# Substitutions in a minibinder against a Saprospirales restriction endonuclease domain

A phenylalanine on a target helix lay in the middle of the site, touched by both helices of a 64-residue minibinder. The target was a restriction endonuclease domain-containing protein from Saprospirales, possibly a single domain of it. Nothing here was measured; every structure and outcome was computed.

Target sequence: MIAEIEMGHLATIRHQRAIKNIVFGLERLFQNGQIQLEPLPETDIDPGNSESKCPDVILQDNQKSTVPVIIEIATNRGAKTDFSKMRRLIDDTEYGIVEGFVLNFETGAWLKYSKELGIVEENPAWSDVLGLNLSEFIS

Starting binder: MKRRELDDEEVDAIYDALWREYLRAIRESRKKGGSGKESRKTRRILMRIMVQLFKAALKELRES

Computed backbone of the complex, before any changes:
């Protein structure tokens, strides 16, 4: 989680369940060879940096050592702040991030930012990099 | 080398088992108390362990 959010126990479980569902769903596809990026939860994308960056889920390109996709799971209150921080992370760094997503786990709404296109309002759960709809993993 | 197709029921059983163990570990860590920052660090570590166990379990199933 890029932004620190204080949550009750039930909201914490919902947050962690969303991470688990996304990572497990993507891992199944990764192991089947249907996607070429490895899903990882809660991973520091720049461990040498004093400002730790740990998106809730990353998609890692193991051949290029880049992180093309990141996903944040946010409360309704925190979603806009998390999205703003994500846009700066994508635009201002060289980790190779090309798509970022924020899932509002309370409303089910998605926000998407593309390094090339900026804010993407149409089909915001669709990943062009992965060729799939991330909302398929949420239930 | 031959990899078998994963059965949805087998995968779901792994999901359920690992999630239950994660929740149990979280419950145990809460009994010890600690700051909110320490609790988040513990949740991050346990989540990473759960996911690594899932990755290993799927690999075993596909290679069996």

The binder's first helix ran along the target from Arg28, past Phe24 and Gln16, to His9. Its second helix also covered Phe24 and reached the target strand spanning Glu38 to Pro41. Each variant was made from, and compared with, the best design so far, called the parent sequence.

1. Binding was examined for R44K/F54Y/L58Y, and the prediction was a gain over the parent sequence. Binder Leu58 had rested against target Gln31; Tyr58 kept that contact, reached Arg28 and hydrogen-bonded to Asn32. Binder Lys44 still met target Glu42, and Tyr54 still lay against target Phe24 and Glu27, while binder Lys59 lost a backbone hydrogen bond to Gln31. The ring and hydroxyl of Tyr58 plausibly suited this polar edge, though its effect was not isolated. All three substitutions were carried forward.

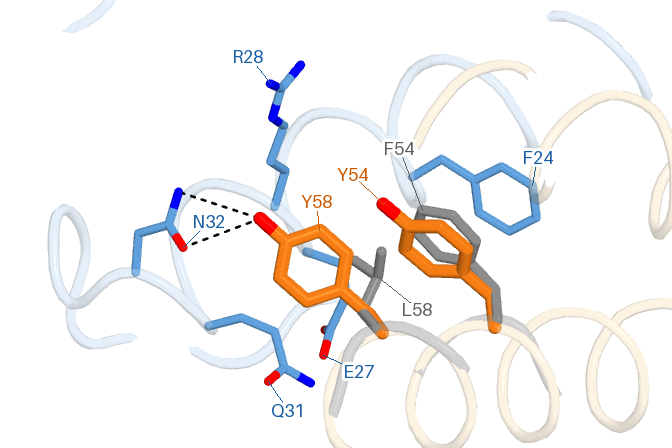
L58Y and F54Y beside target Phe24, Glu27, Arg28, Gln31 and Asn32, with old side chains gray, new ones orange and target residues blue. Dashes in these pictures mark polar contacts in a single prediction; a bond that most other predictions lack is treated as absent in the text.

2. Checked in silico, R40Q/R43S/R48P looked like a large downgrade. In the parent sequence, Arg43 had touched target Thr12, and Arg48 had met target Pro41 and hydrogen-bonded to the Glu42 backbone. The variant could not be placed reliably on the target. Proline may have disrupted the second helix, but the lost arginine contacts could also have mattered.

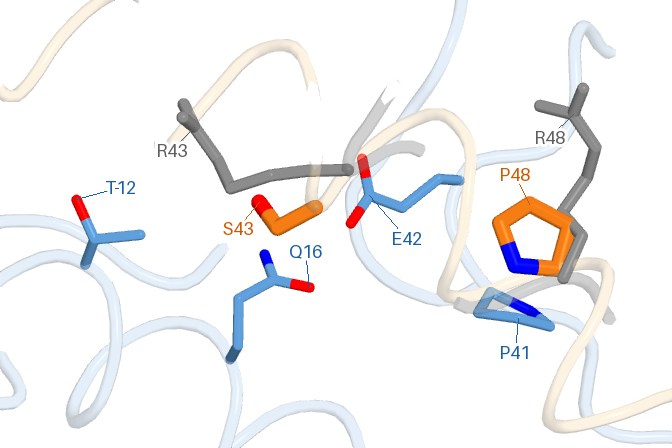
R43S and R48P with target Thr12, Gln16, Pro41 and Glu42.

3. As modelled, L18F/M47A/M50L appeared to compromise binding severely. Binder Met47 had spanned target Gln16, Ile19, Pro41 and Glu42, and Met50 had covered target Lys20 and Phe24; binder Leu18 was peripheral. No dependable complex emerged. Alanine probably left a gap between the target's helix and strand, although the other substitutions may have contributed.

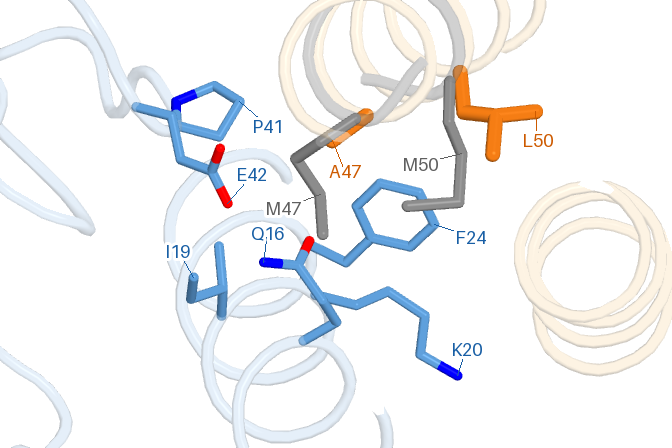
M47A and M50L with target Gln16, Ile19, Lys20, Phe24 and Pro41.

4. For E5L/V51M/K59S, the computed result was a heavy loss relative to the parent sequence. Binder Val51 had fitted against target Val23 and Pro41, while Glu5 and Lys59 lay at the edge, by target Asn32 and Gln31. The variant's position on the target was uncertain, so crowding by the longer methionine remained only a possibility.

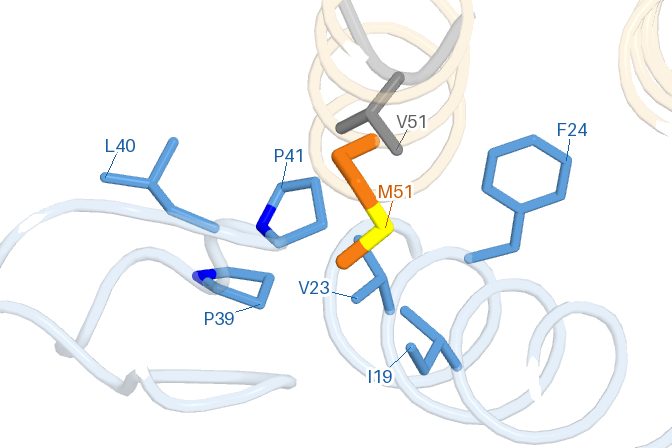
V51M, laid onto the earlier design's pose, near target Val23, Phe24 and Pro41.

5. In silico, Y15E looked like an upgrade. Binder Tyr15 had leaned on target Phe24 and hydrogen-bonded to its backbone. Glu15 still touched Phe24 and formed a salt bridge with target Arg28, as binder Asp12 now did too. A cluster of carboxylates around the positive arginine apparently outweighed the losses, which included a backbone hydrogen bond from binder Leu6 to Arg28. This variant became the parent sequence.

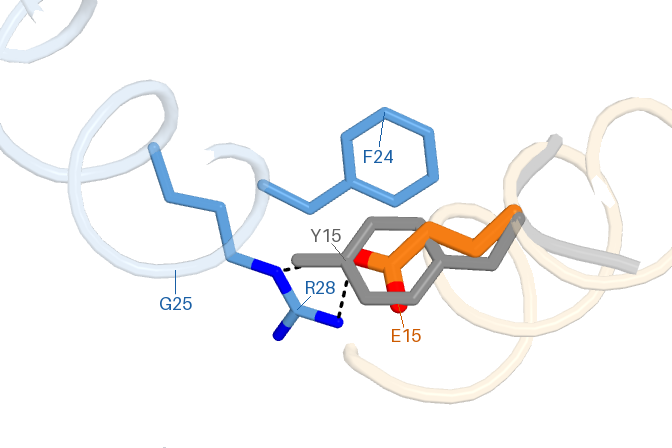
Y15E with target Phe24, Gly25 and Arg28.

6. By prediction, D12Y/V51Y/R62Q weakened binding. Binder Tyr51 reached more of the target than valine had, hydrogen-bonding to Glu27 and the Pro39 backbone, but binder Lys55 lost its hydrogen bonds to Pro39 and Gln31. Binder positions 12 and 15 lost their salt bridges to target Arg28, and position 62 moved its hydrogen bond from target Gln31 to Asn32. The new contacts seemed to have displaced more useful ones.

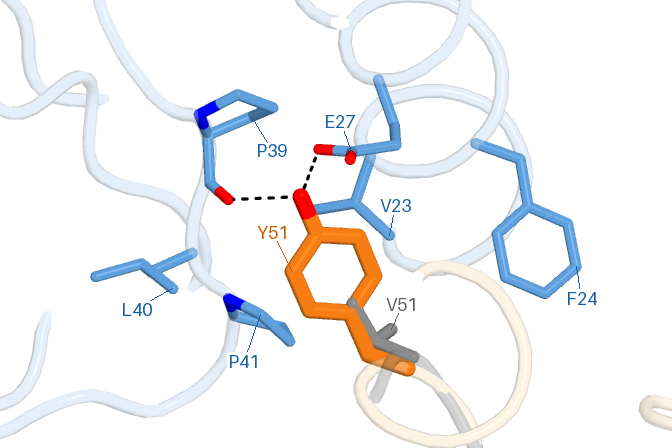
V51Y with target Val23, Phe24, Glu27, Pro39 and Pro41.

7. Binding was examined for R62K, and the prediction was parity with the parent sequence. Binder Lys62 kept the arginine's hydrogen bond to the backbone of target Gln31 and also rested against that residue. Either long, basic donor seemed adequate. The parent sequence retained arginine.

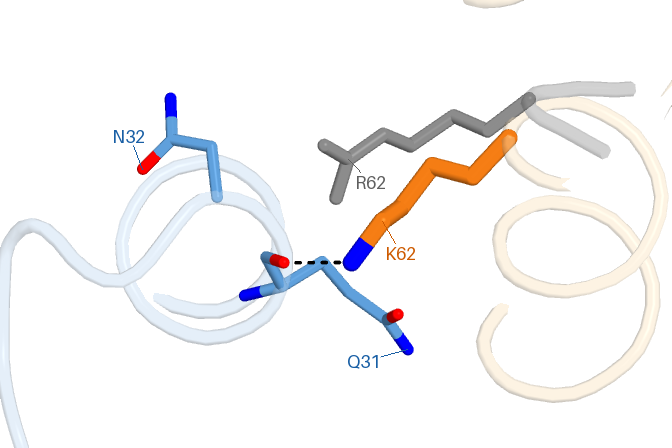
R62K with target Gln31 and Asn32.

8. Checked computationally, M47F/Y54L/R62Q looked like a downgrade. Binder Phe47 gained target Lys20 but gave up Glu42, from which binder Lys44 and Arg48 also lost packing. Binder Leu54 still met target Phe24 and Glu27, and Gln62 kept the hydrogen bond to target Gln31. A rigid ring at 47 or a smaller surface at 54 could each have been responsible.

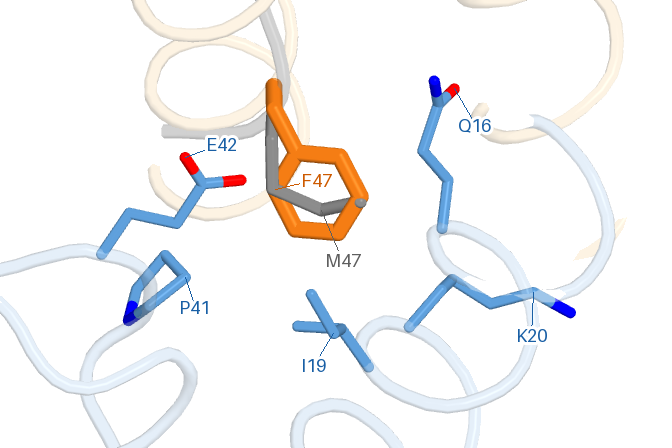
M47F with target Gln16, Ile19, Lys20, Pro41 and Glu42.

9. In the calculation, M50V/Y54W/K55G appeared to impair binding greatly. Binder Lys55 had formed salt bridges with target Glu27 and Glu38 and hydrogen bonds with Gln31 and Pro39; glycine hardly reached the target. Binder Val50 lost target Lys20, while Trp54 added a hydrogen bond to the target backbone at Phe24. Removing the lysine was a likely cause, though not separable here.

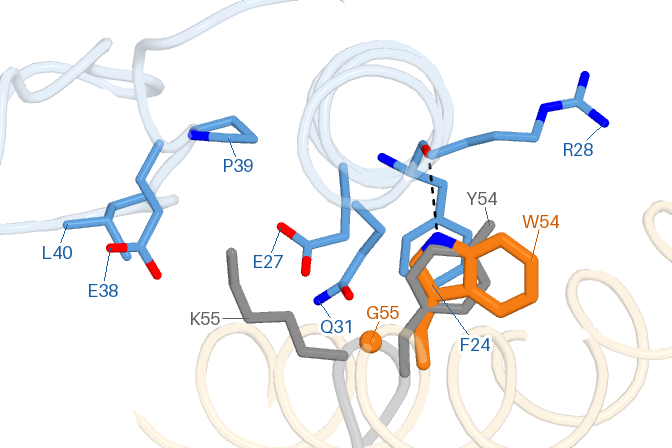
K55G and Y54W with target Phe24, Glu27, Gln31, Glu38 and Pro39.

10. For Y22N, the predicted result was a large loss of binding. Binder Tyr22 had both lain against target Gln16 and hydrogen-bonded to it, whereas Asn22 only grazed it. The distant salt bridge from binder Asp12 to target Arg28 also disappeared. Asparagine can form hydrogen bonds, but it was presumably too short to do so here.

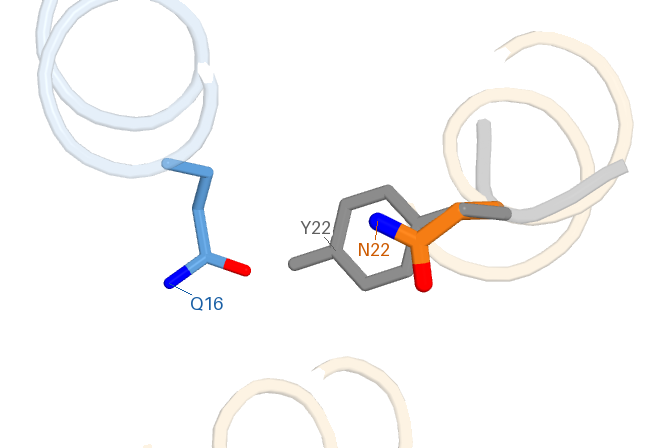
Y22N with target Gln16.

11. Checked in silico, K2L looked like a wash. Neither lysine nor leucine made lasting contact with the target from the binder's N-terminal loop, which probably explained the indifference. The substitution was not kept.

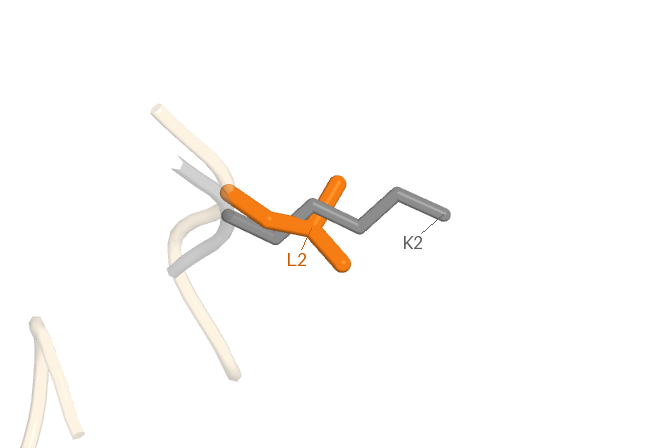
K2L, with no target residue near enough to be drawn.

12. As modelled, V51W appeared to compromise binding. Binder Trp51 kept target Val23 and Pro41 and added Phe24 and Glu27. However, binder Met50 left target Lys20, and Lys55 lost its hydrogen bonds to target Gln31 and Pro39, just as in the Tyr51 variant. Bulk at 51 seemed to disturb the lysine one helical turn away.

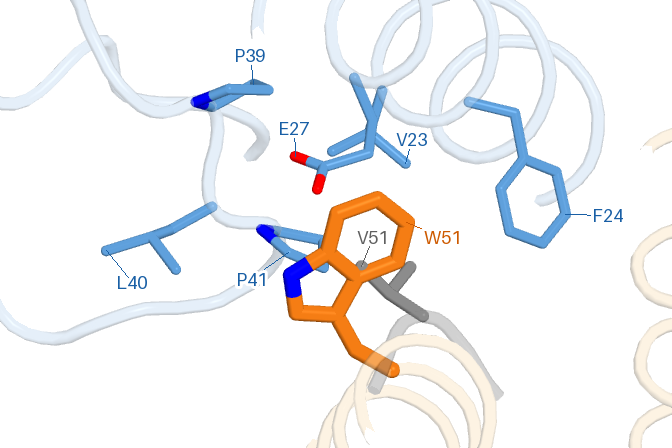
V51W with target Val23, Phe24, Glu27, Pro39 and Pro41.

13. Computed binding for Q52R was about level with the parent sequence, which stayed unchanged. Binder Gln52 had only brushed target Leu40, and Arg52 found no stable partner, so the added charge apparently had little to act on.

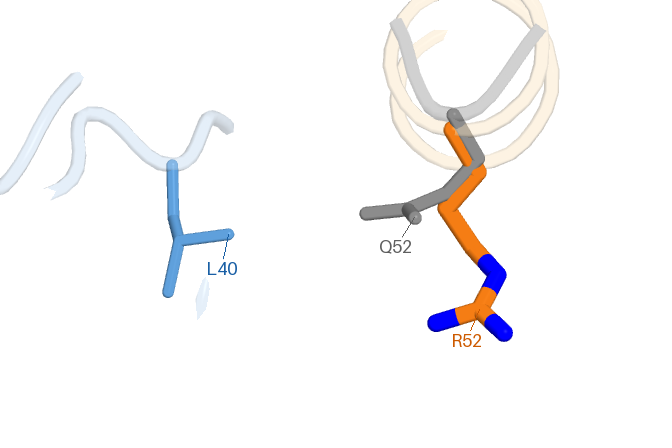
Q52R with target Leu40.

14. In silico, K55M looked like a severe downgrade. Binder Met55 still lay against target Glu27 but made neither the salt bridges to Glu27 and Glu38 nor the hydrogen bonds to Gln31 and Pro39. Because methionine approximates lysine's shape without its charge, this single substitution pointed to the ammonium group as what the acidic patch needed.

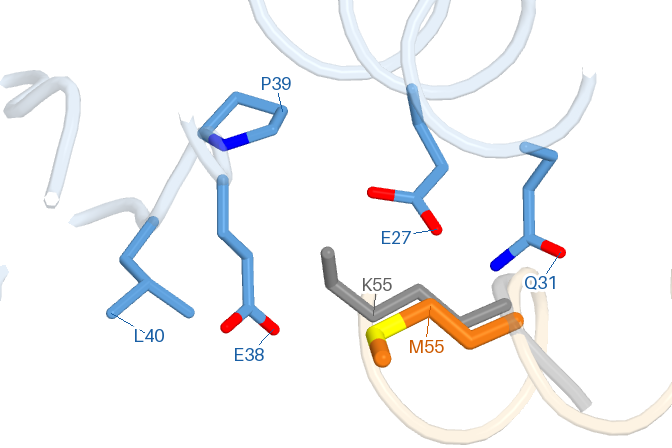
K55M with target Glu27, Gln31, Glu38 and Pro39.

15. By prediction, I26V was neutral, and it was not carried forward. Binder position 26 held no persistent target contact with either side chain, so removing one carbon probably mattered little.

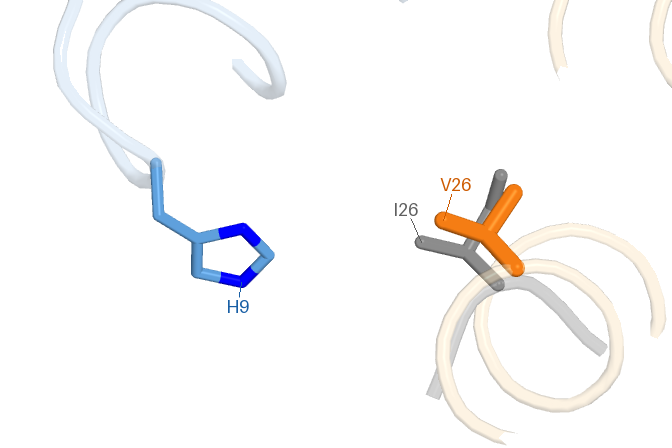
I26V with target His9.

16. Binding was examined for R30A/R40K/Y54F, and the computed result was parity. Binder Ala30 lost the arginine's hydrogen bond and packing with target His9, and position 40 stayed clear of the target. Binder Phe54 met target Phe24 and Glu27 as tyrosine had. Unless opposing effects cancelled, neither the His9 contact nor the Tyr54 hydroxyl contributed much. The parent sequence stood.

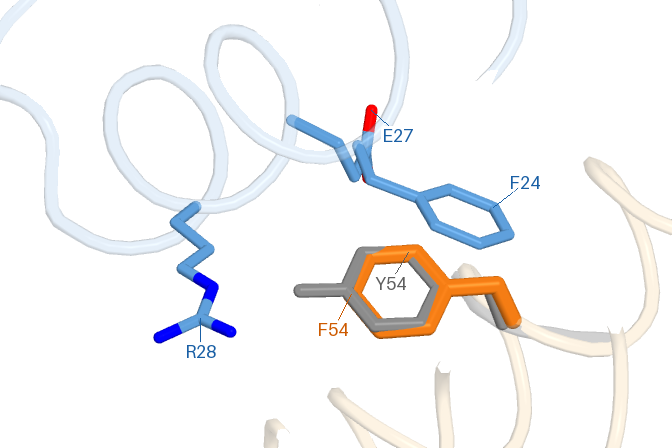
Y54F with target Phe24, Glu27 and Arg28.

17. Checked computationally, M47V looked like a downgrade. Binder Val47 retained target Pro41 and Glu42 but no longer reached Gln16 or Ile19, and binder Asp8 lost its salt bridge to target Arg28. The short, branched side chain apparently could not bridge the target's helix and strand as methionine had.

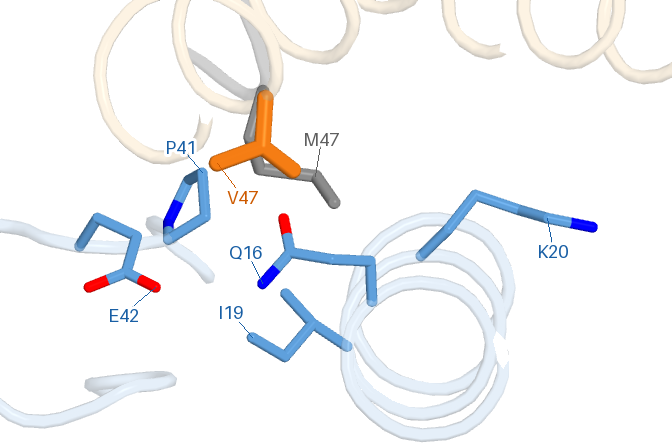
M47V with target Gln16, Ile19, Pro41 and Glu42.

The best design overall was variant 5, which carried Y15E/R44K/F54Y/L58Y. It was predicted to bind better than the starting binder, with a confidently modelled interface.

Final binder: MKRRELDDEEVDAIEDALWREYLRAIRESRKKGGSGKESRKTRKILMRIMVQLYKAAYKELRES

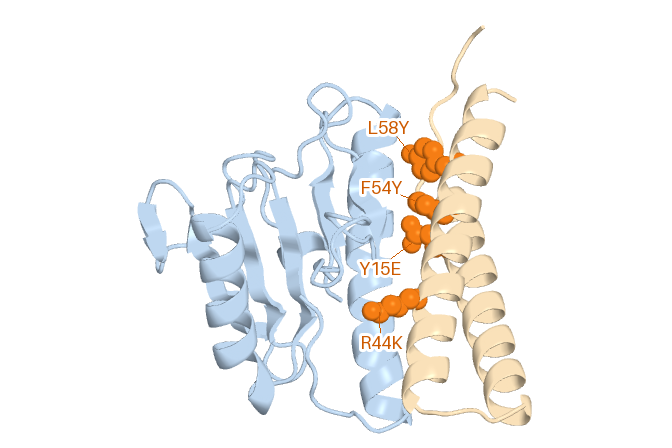
The final complex, with the target pale blue, the binder pale orange and the Y15E/R44K/F54Y/L58Y side chains as orange spheres.

The predictions most clearly favored binder Lys55, with its positive charge against target Glu27 and Glu38, and binder Tyr22, with a ring and hydroxyl long enough to reach target Gln16. They also favored acidic side chains around target Arg28, where binder Glu15 joined Asp8 and Asp12. In the hydrophobic middle, they preferred a long, flexible Met47 between target Ile19 and Pro41 and a compact Val51 against target Val23.

Support was less direct for binder Met50 and an aromatic residue at 54 over target Phe24, and for Tyr58 beside target Asn32, since these changed only alongside other positions. Binder Trp19 lay across target Gln16, Arg17 and Lys20 but was never varied. Binder positions 2, 26 and 52 tolerated the substitutions tried, as did 62 with lysine and probably 30 with alanine.

The predictions argued against removing the charge at 55, shortening 22 or 47, enlarging 51 and, less certainly, placing proline in the second helix. They did not favor extra packing when it came at the cost of the polar contacts around binder Lys55.